Biochemist: The target is an SRPBCC family protein from Actinomycetota, possibly a single domain of it: MAVQRIDVRVRSTAAPAAVYALVRSGPSWPVWSPISSFELESEGEQGQESLGAIRVFRTKQPIGSVVSRERVVELVPDRRLGYTLLSGLPIRDYRATIDLAPTAAGTEIHWYSSFRPRFPGTGWLYRLVLGAFIRRCALGLAEHANQR

The starting minibinder is: SKEEAEEQILSLIQMALLKIEWLFEDAEKAGGSDELYKTATEKSTALNAKVKVLIKAIIKKAEEEEEEEN

Structural biologist: All the structures and outcomes here are computed predictions, not laboratory measurements.

Biochemist: The first round is E6V, in the binder's first helix, where E6 forms a salt bridge with the target's R135. What happens?

Structural biologist: Predicted binding is about the same, so the starting design remains the baseline. Valine makes no lasting contact with the target, which suggests the salt bridge contributes little.

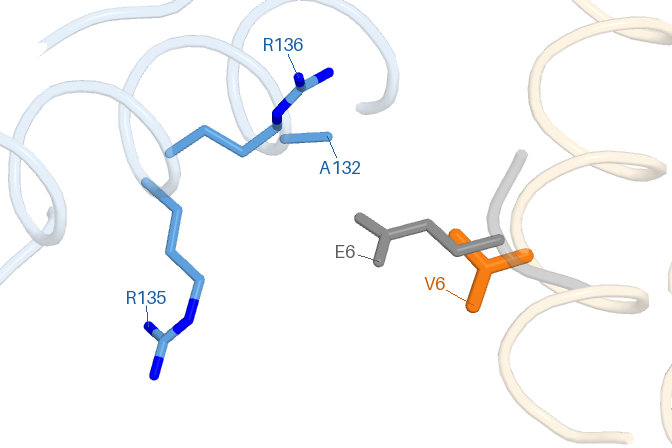
E6V is shown near target A132, R135 and R136, with the old side chain gray, the new one orange and target residues blue. The close-ups each come from a single predicted structure, whose polar contacts are dashed; the text follows the consensus of the predictions, so the two can differ.

Biochemist: Next come E6L, Q14V and L17E, all in that helix. E6 pairs with target R135, Q14 hydrogen-bonds to target Q61, and L17 rests against target T122, L125 and Y126.

Structural biologist: The variant is predicted to bind far more weakly and is set aside. It has no reliable placement on the target. Putting a charge against a largely nonpolar patch at position 17 is a plausible cause, but the other edits may contribute.

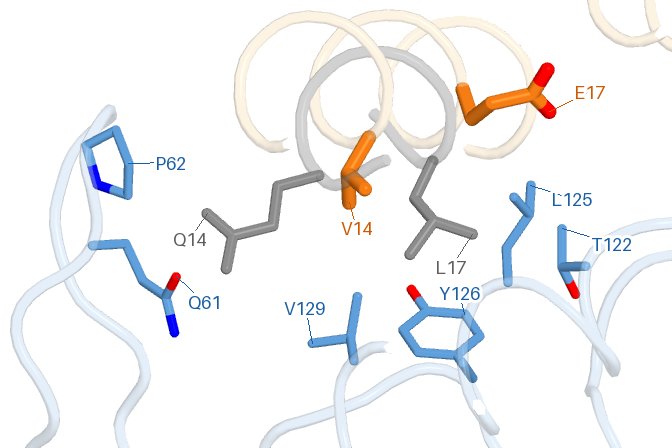
L17E and Q14V are overlaid on the earlier pose, near target Q61, T122, L125 and Y126.

Biochemist: What about L17T, L18Y and K52R? L17 sits on that same patch, L18 has no stable target contact, and K52, in the second helix, lies against target W124.

Structural biologist: Much weaker binding is predicted, and the baseline stays. Threonine keeps target L125 and Y126 but loses T122, tyrosine reaches target I63, and arginine still meets W124. The smaller, more polar residue at 17 may cover its patch poorly, though that edit isn't isolated.

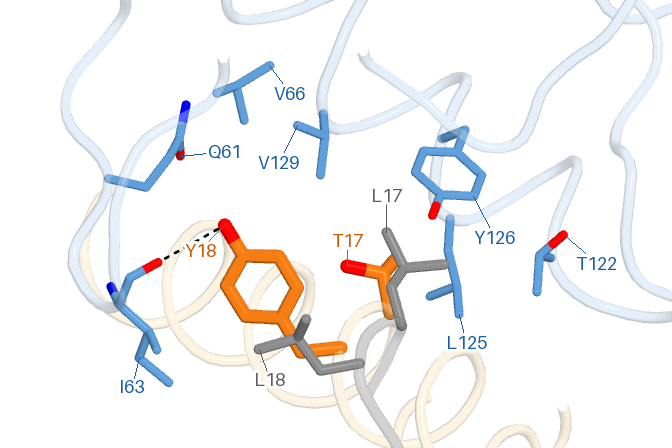
L17T and L18Y appear with target I63, T122, L125 and Y126.

Biochemist: And L10D? That first-helix leucine nestles against target V129 and A132.

Structural biologist: It is predicted to bind more weakly, so leucine stays. Aspartate only grazes target P62 and V129, while binder N48 gains contact with target G121. A short, charged side chain probably cannot replace leucine's hydrophobic cover.

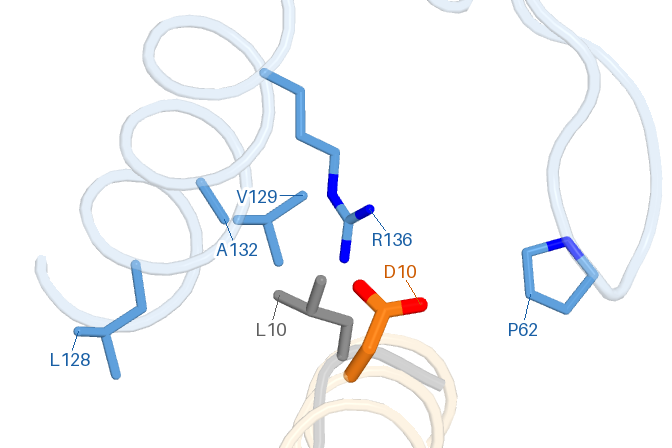
L10D is shown with target P62, V129 and A132.

Biochemist: Then S44T, in the second helix, where serine just brushes target P120.

Structural biologist: This design is predicted to bind more tightly and becomes the baseline. Threonine lightly touches both P120 and G121 in that target loop. Its extra methyl group may improve the fit, although such faint contacts explain little.

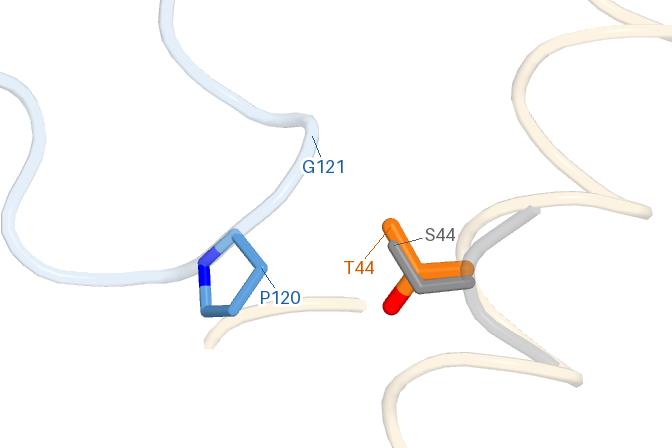
S44T appears beside target P120 and G121.

Biochemist: Now E21N, F24Y and L54E. E21 contacts target P90 and F119 and hydrogen-bonds to Y126. F24 lies against target F119 and P120, and L54, in the second helix, has no regular target partner.

Structural biologist: Predicted binding hardly changes, and none is kept. Asparagine retains only the bond to Y126. Tyrosine preserves the ring contacts and adds a hydrogen bond to the P120 backbone, while glutamate 54 stays clear of the target. Gains and losses could be cancelling, or all could be small.

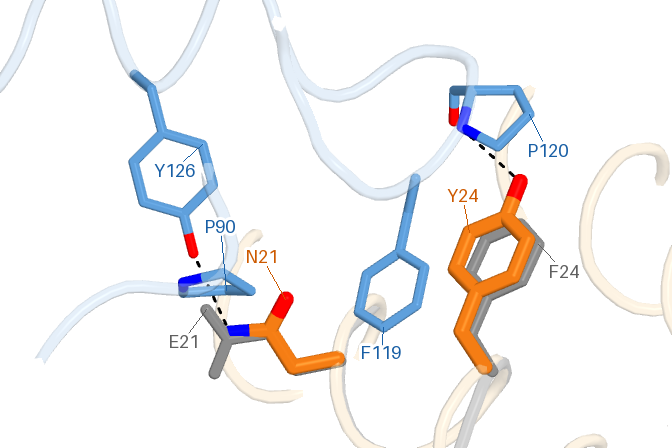
E21N and F24Y are drawn with target P90, F119, P120 and Y126.

Biochemist: What does F24Y do alone, where phenylalanine meets target F119 and P120?

Structural biologist: The prediction is essentially level, so phenylalanine stays. Tyrosine keeps both contacts and again bonds to the P120 backbone. A hydroxyl must give up water to make that bond, which may be why it brings no net gain.

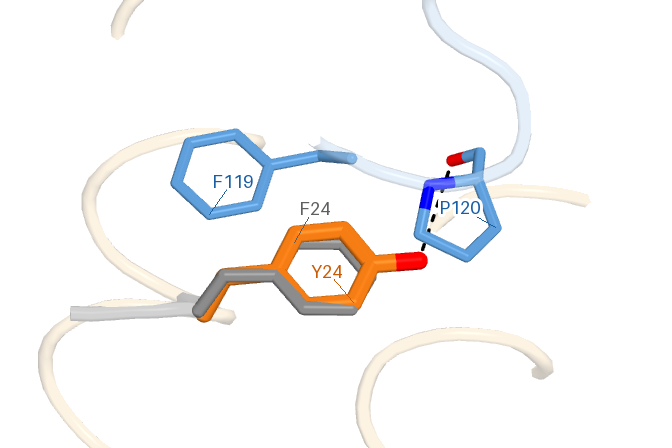
F24Y is shown against target F119 and P120.

Biochemist: The next round combines S11I, I13A and E21N in the first helix. S11 has no persistent target contact, I13 meets target L125, L128 and V129, and E21 engages target P90, F119 and Y126.

Structural biologist: Together they are predicted to bind more tightly, and all three join S44T in the baseline. Isoleucine 11 brushes target P62, and alanine 13 only skims L125 and V129. Asparagine 21 contacts F119 and bonds to Y126, while binder Q14 gains contact with target V129. Less bulk at 13 might let the helix settle better, or a neutral residue at 21 might suit its nonpolar neighbors, but no edit can be credited individually.

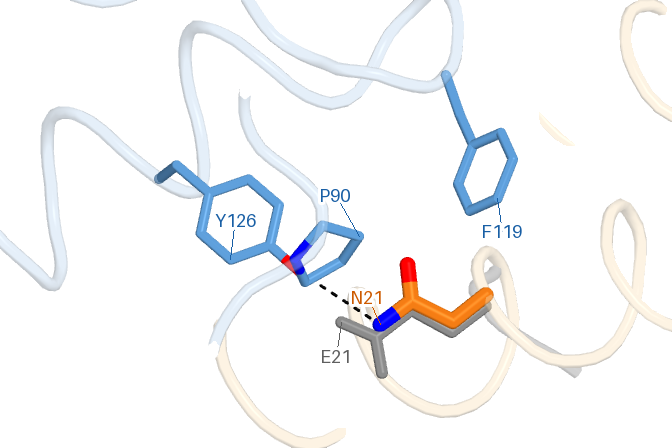
E21N appears with target P90, F119 and Y126.

Biochemist: How about Y37L? That second-helix tyrosine doesn't consistently touch the target.

Structural biologist: There is no real change in predicted binding, and the edit isn't adopted. Leucine doesn't engage the target either, as expected for a position outside the interface.

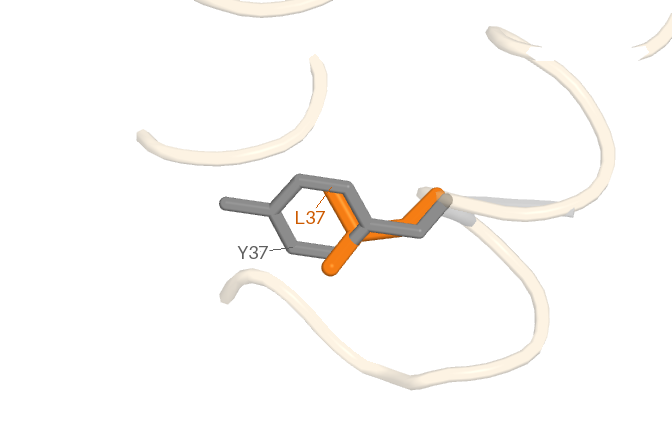
Y37L is shown with no target residue close enough to draw.

Biochemist: Suppose F24Y and Y37L come with T41N. F24 contacts target F119 and P120, Y37 is away from the target, and T41, in the second helix, grazes target P120.

Structural biologist: That combination is predicted to bind far more weakly and is dropped. Tyrosine 24 now meets only F119, leucine 37 remains clear, and asparagine 41 still grazes P120. Binder E7 loses a salt bridge with target R136, and binder N21 loses F119. Since the other edits were each harmless alone, T41N is the suspect, though the combination could be responsible.

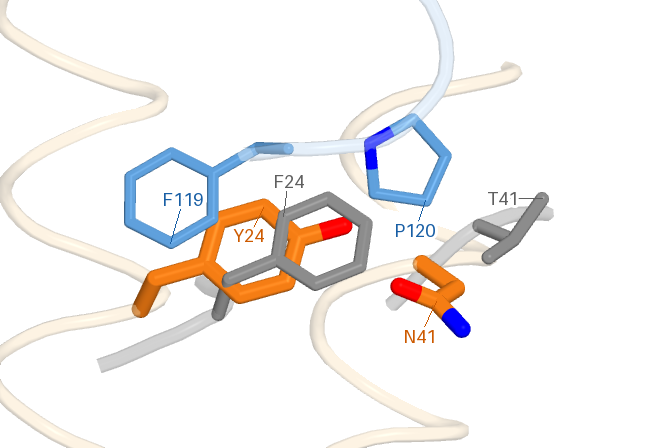
F24Y and T41N are drawn near target F119 and P120.

Biochemist: Next is M15L, in the first helix, where methionine lightly touches target I63.

Structural biologist: Binding is predicted to be similar, so methionine stays. Leucine makes fuller contact with I63, but apparently that extra hydrophobic contact adds little.

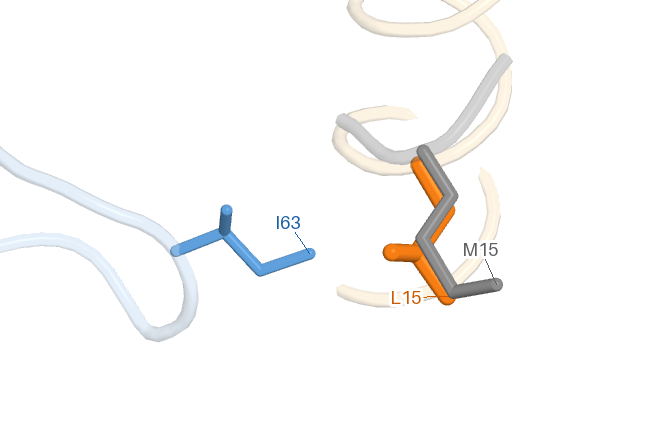
M15L appears beside target I63.

Biochemist: And M15L with F24Y and L54E? M15 brushes target I63, F24 rests on target F119 and P120, and L54 is off the interface.

Structural biologist: Predicted binding again matches the baseline, which stands. Leucine sits against I63, tyrosine keeps its ring contacts and adds the P120 backbone bond, and glutamate finds no partner. Meanwhile, binder Q14 loses its bond to target Q61 and binder N21 loses target F119, perhaps offsetting any gain.

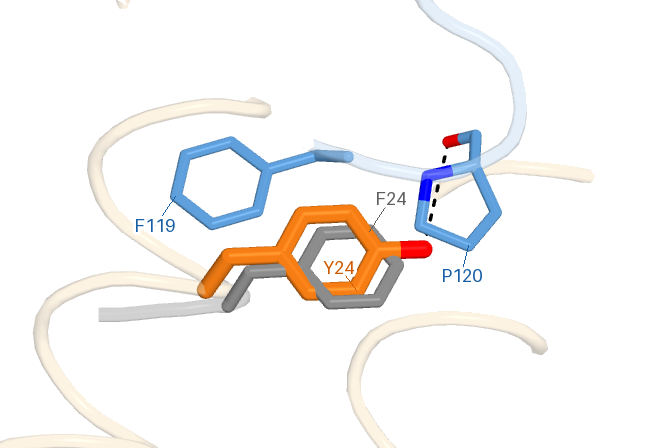
F24Y is drawn with target F119 and P120.

Biochemist: Now L17Y, T41R and N48S. L17 covers target T122, L125 and Y126, and T41 skims target P120. N48, in the second helix, hydrogen-bonds to the target's G121 backbone and to W124, which it also leans against.

Structural biologist: The prediction is for much weaker binding, so these are discarded. No dependable pose emerges. Tyrosine and arginine may crowd their sites, and serine may be too short for asparagine's bonds, but the effects can't be separated.

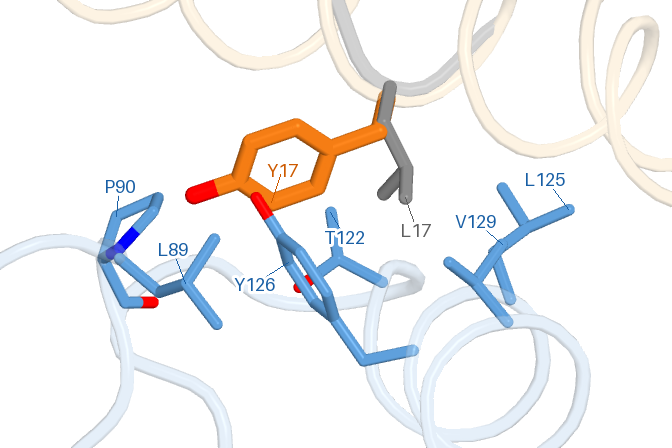
L17Y is overlaid on the earlier pose, near target T122, L125 and Y126.

Biochemist: What of L18A, F24L and E28Q, along the first helix? In this baseline, L18 contacts target I63, F24 meets target F119 and P120, and E28 forms a salt bridge with target R118.

Structural biologist: This variant is also predicted to bind far more weakly and isn't kept. Its position on the target is uncertain. It trims a hydrophobic side chain, removes an aromatic ring and neutralizes a charge, and any of these could matter.

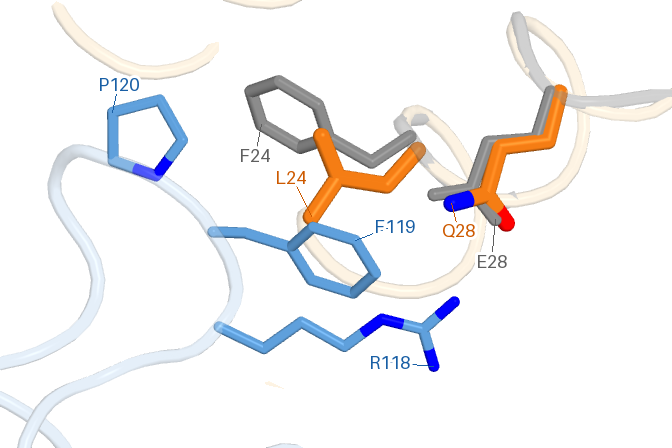
F24L and E28Q are overlaid on the earlier pose, beside target R118, F119 and P120.

Biochemist: Then E6K, L10F and E28K. E6 now only brushes target A132 and R136, L10 lies against target V129 and A132, and E28 pairs with target R118.

Structural biologist: Predicted binding falls sharply, leaving the baseline in place. Phenylalanine keeps leucine's partners, but neither lysine holds a target contact. The binder shifts, and its N21 loses both target F119 and Y126. Repulsion between the lysines and the target's arginines is plausible, as is crowding by the larger ring.

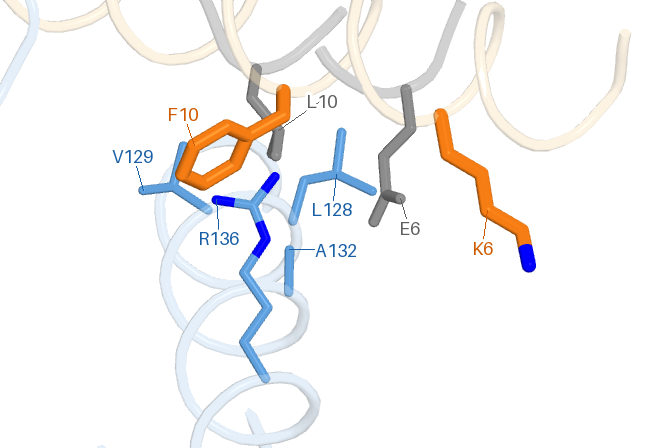
L10F and E6K appear with target V129, A132 and R136.

Biochemist: How do A13V, L17S and K52Y fare? A13 skims target L125 and V129, L17 sits on target T122, L125 and Y126, and K52 lies along target W124.

Structural biologist: They are predicted to bind much more weakly and are left behind. There is no trustworthy pose to inspect. Every replacement of L17 has accompanied a large predicted loss, suggesting leucine's size and nonpolar character both suit the site, though other edits always came along.

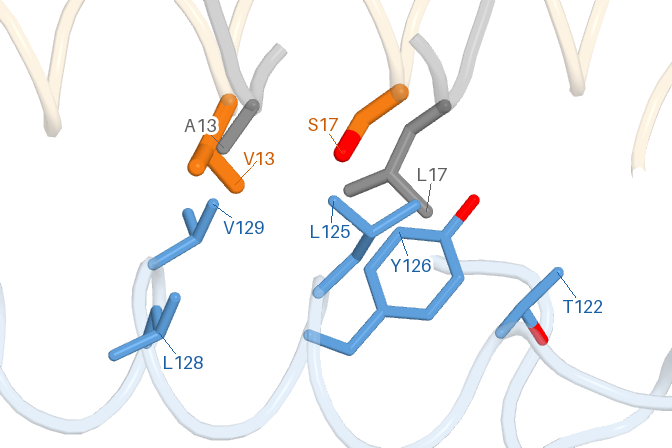
L17S and A13V are shown near target T122, L125, Y126 and V129.

Biochemist: Take L10P, I20M and E28K, all in the first helix. L10 contacts target V129 and A132, I20 touches target T122, and E28 pairs with target R118.

Structural biologist: Far weaker binding is predicted, with no convincing placement, so the baseline holds. Proline may disrupt the helix, and lysine would face a like charge. Methionine's own effect is unknown.

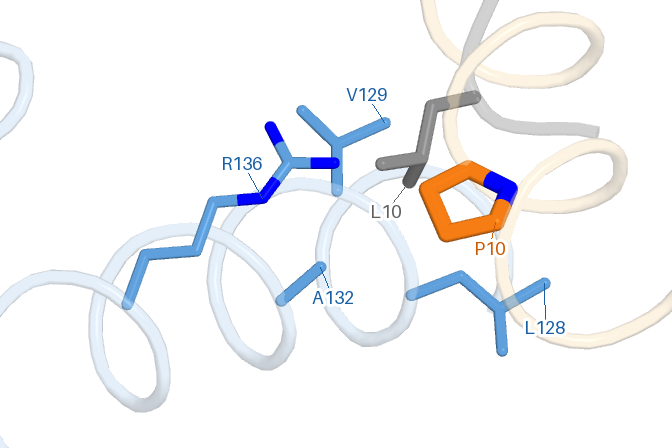
L10P is drawn near target V129 and A132.

Biochemist: And N48R? Asparagine bonds to the target's G121 backbone and W124, and rests against that tryptophan.

Structural biologist: This edit alone is predicted to make binding far weaker, so asparagine stays. No reliable complex emerges. Arginine is probably too long for the site and unable to reproduce those close hydrogen bonds.

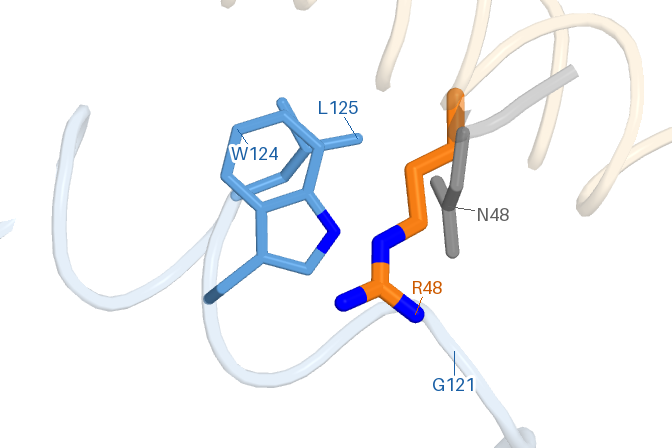
N48R is shown with target G121, W124 and L125.

Biochemist: Which design comes out best overall?

Structural biologist: The one carrying S11I, I13A, E21N and S44T. It has a confidently modelled interface and is predicted to bind far more tightly than the start: SKEEAEEQILILAQMALLKINWLFEDAEKAGGSDELYKTATEKTTALNAKVKVLIKAIIKKAEEEEEEEN

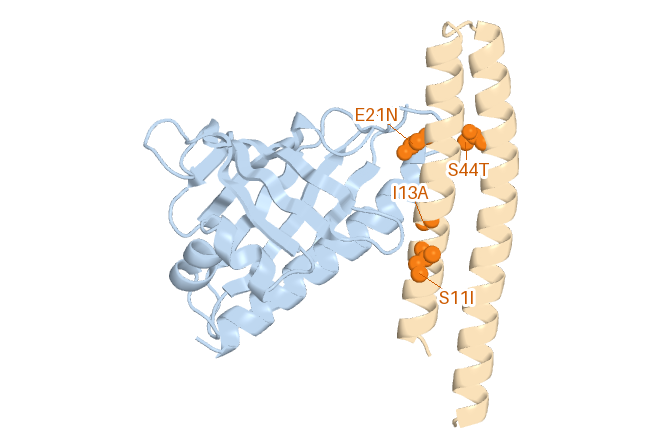
The whole final complex shows the target in pale blue, the binder in pale orange and side chains that differ from the start as orange spheres.

Biochemist: So what does this target want from a binder?

Structural biologist: The predictions favor a nonpolar face on the first helix. Binder L10 covers target V129 and A132, while L17 and I20 cover the patch around target T122. Binder L18 meets target I63, and an aromatic ring at 24 meets target F119 and P120. Among these, binder Q14 and N21 hydrogen-bond to target Q61 and Y126, and binder E7 and E28 pair with target R136 and R118.

On the second helix, they favor threonine at 44 beside target G121 and a compact hydrogen-bonding asparagine at 48, with binder V51, K52 and I55 around target W124. Isoleucine 11, alanine 13 and asparagine 21 are supported only as a set.

The clearest things to avoid are aspartate at 10 and arginine at 48. Combined edits also argue against replacing binder L17 or T41, removing the negative charge at 28, or putting proline in the first helix. Extra contacts, such as those from F24Y or M15L, don't necessarily tighten predicted binding.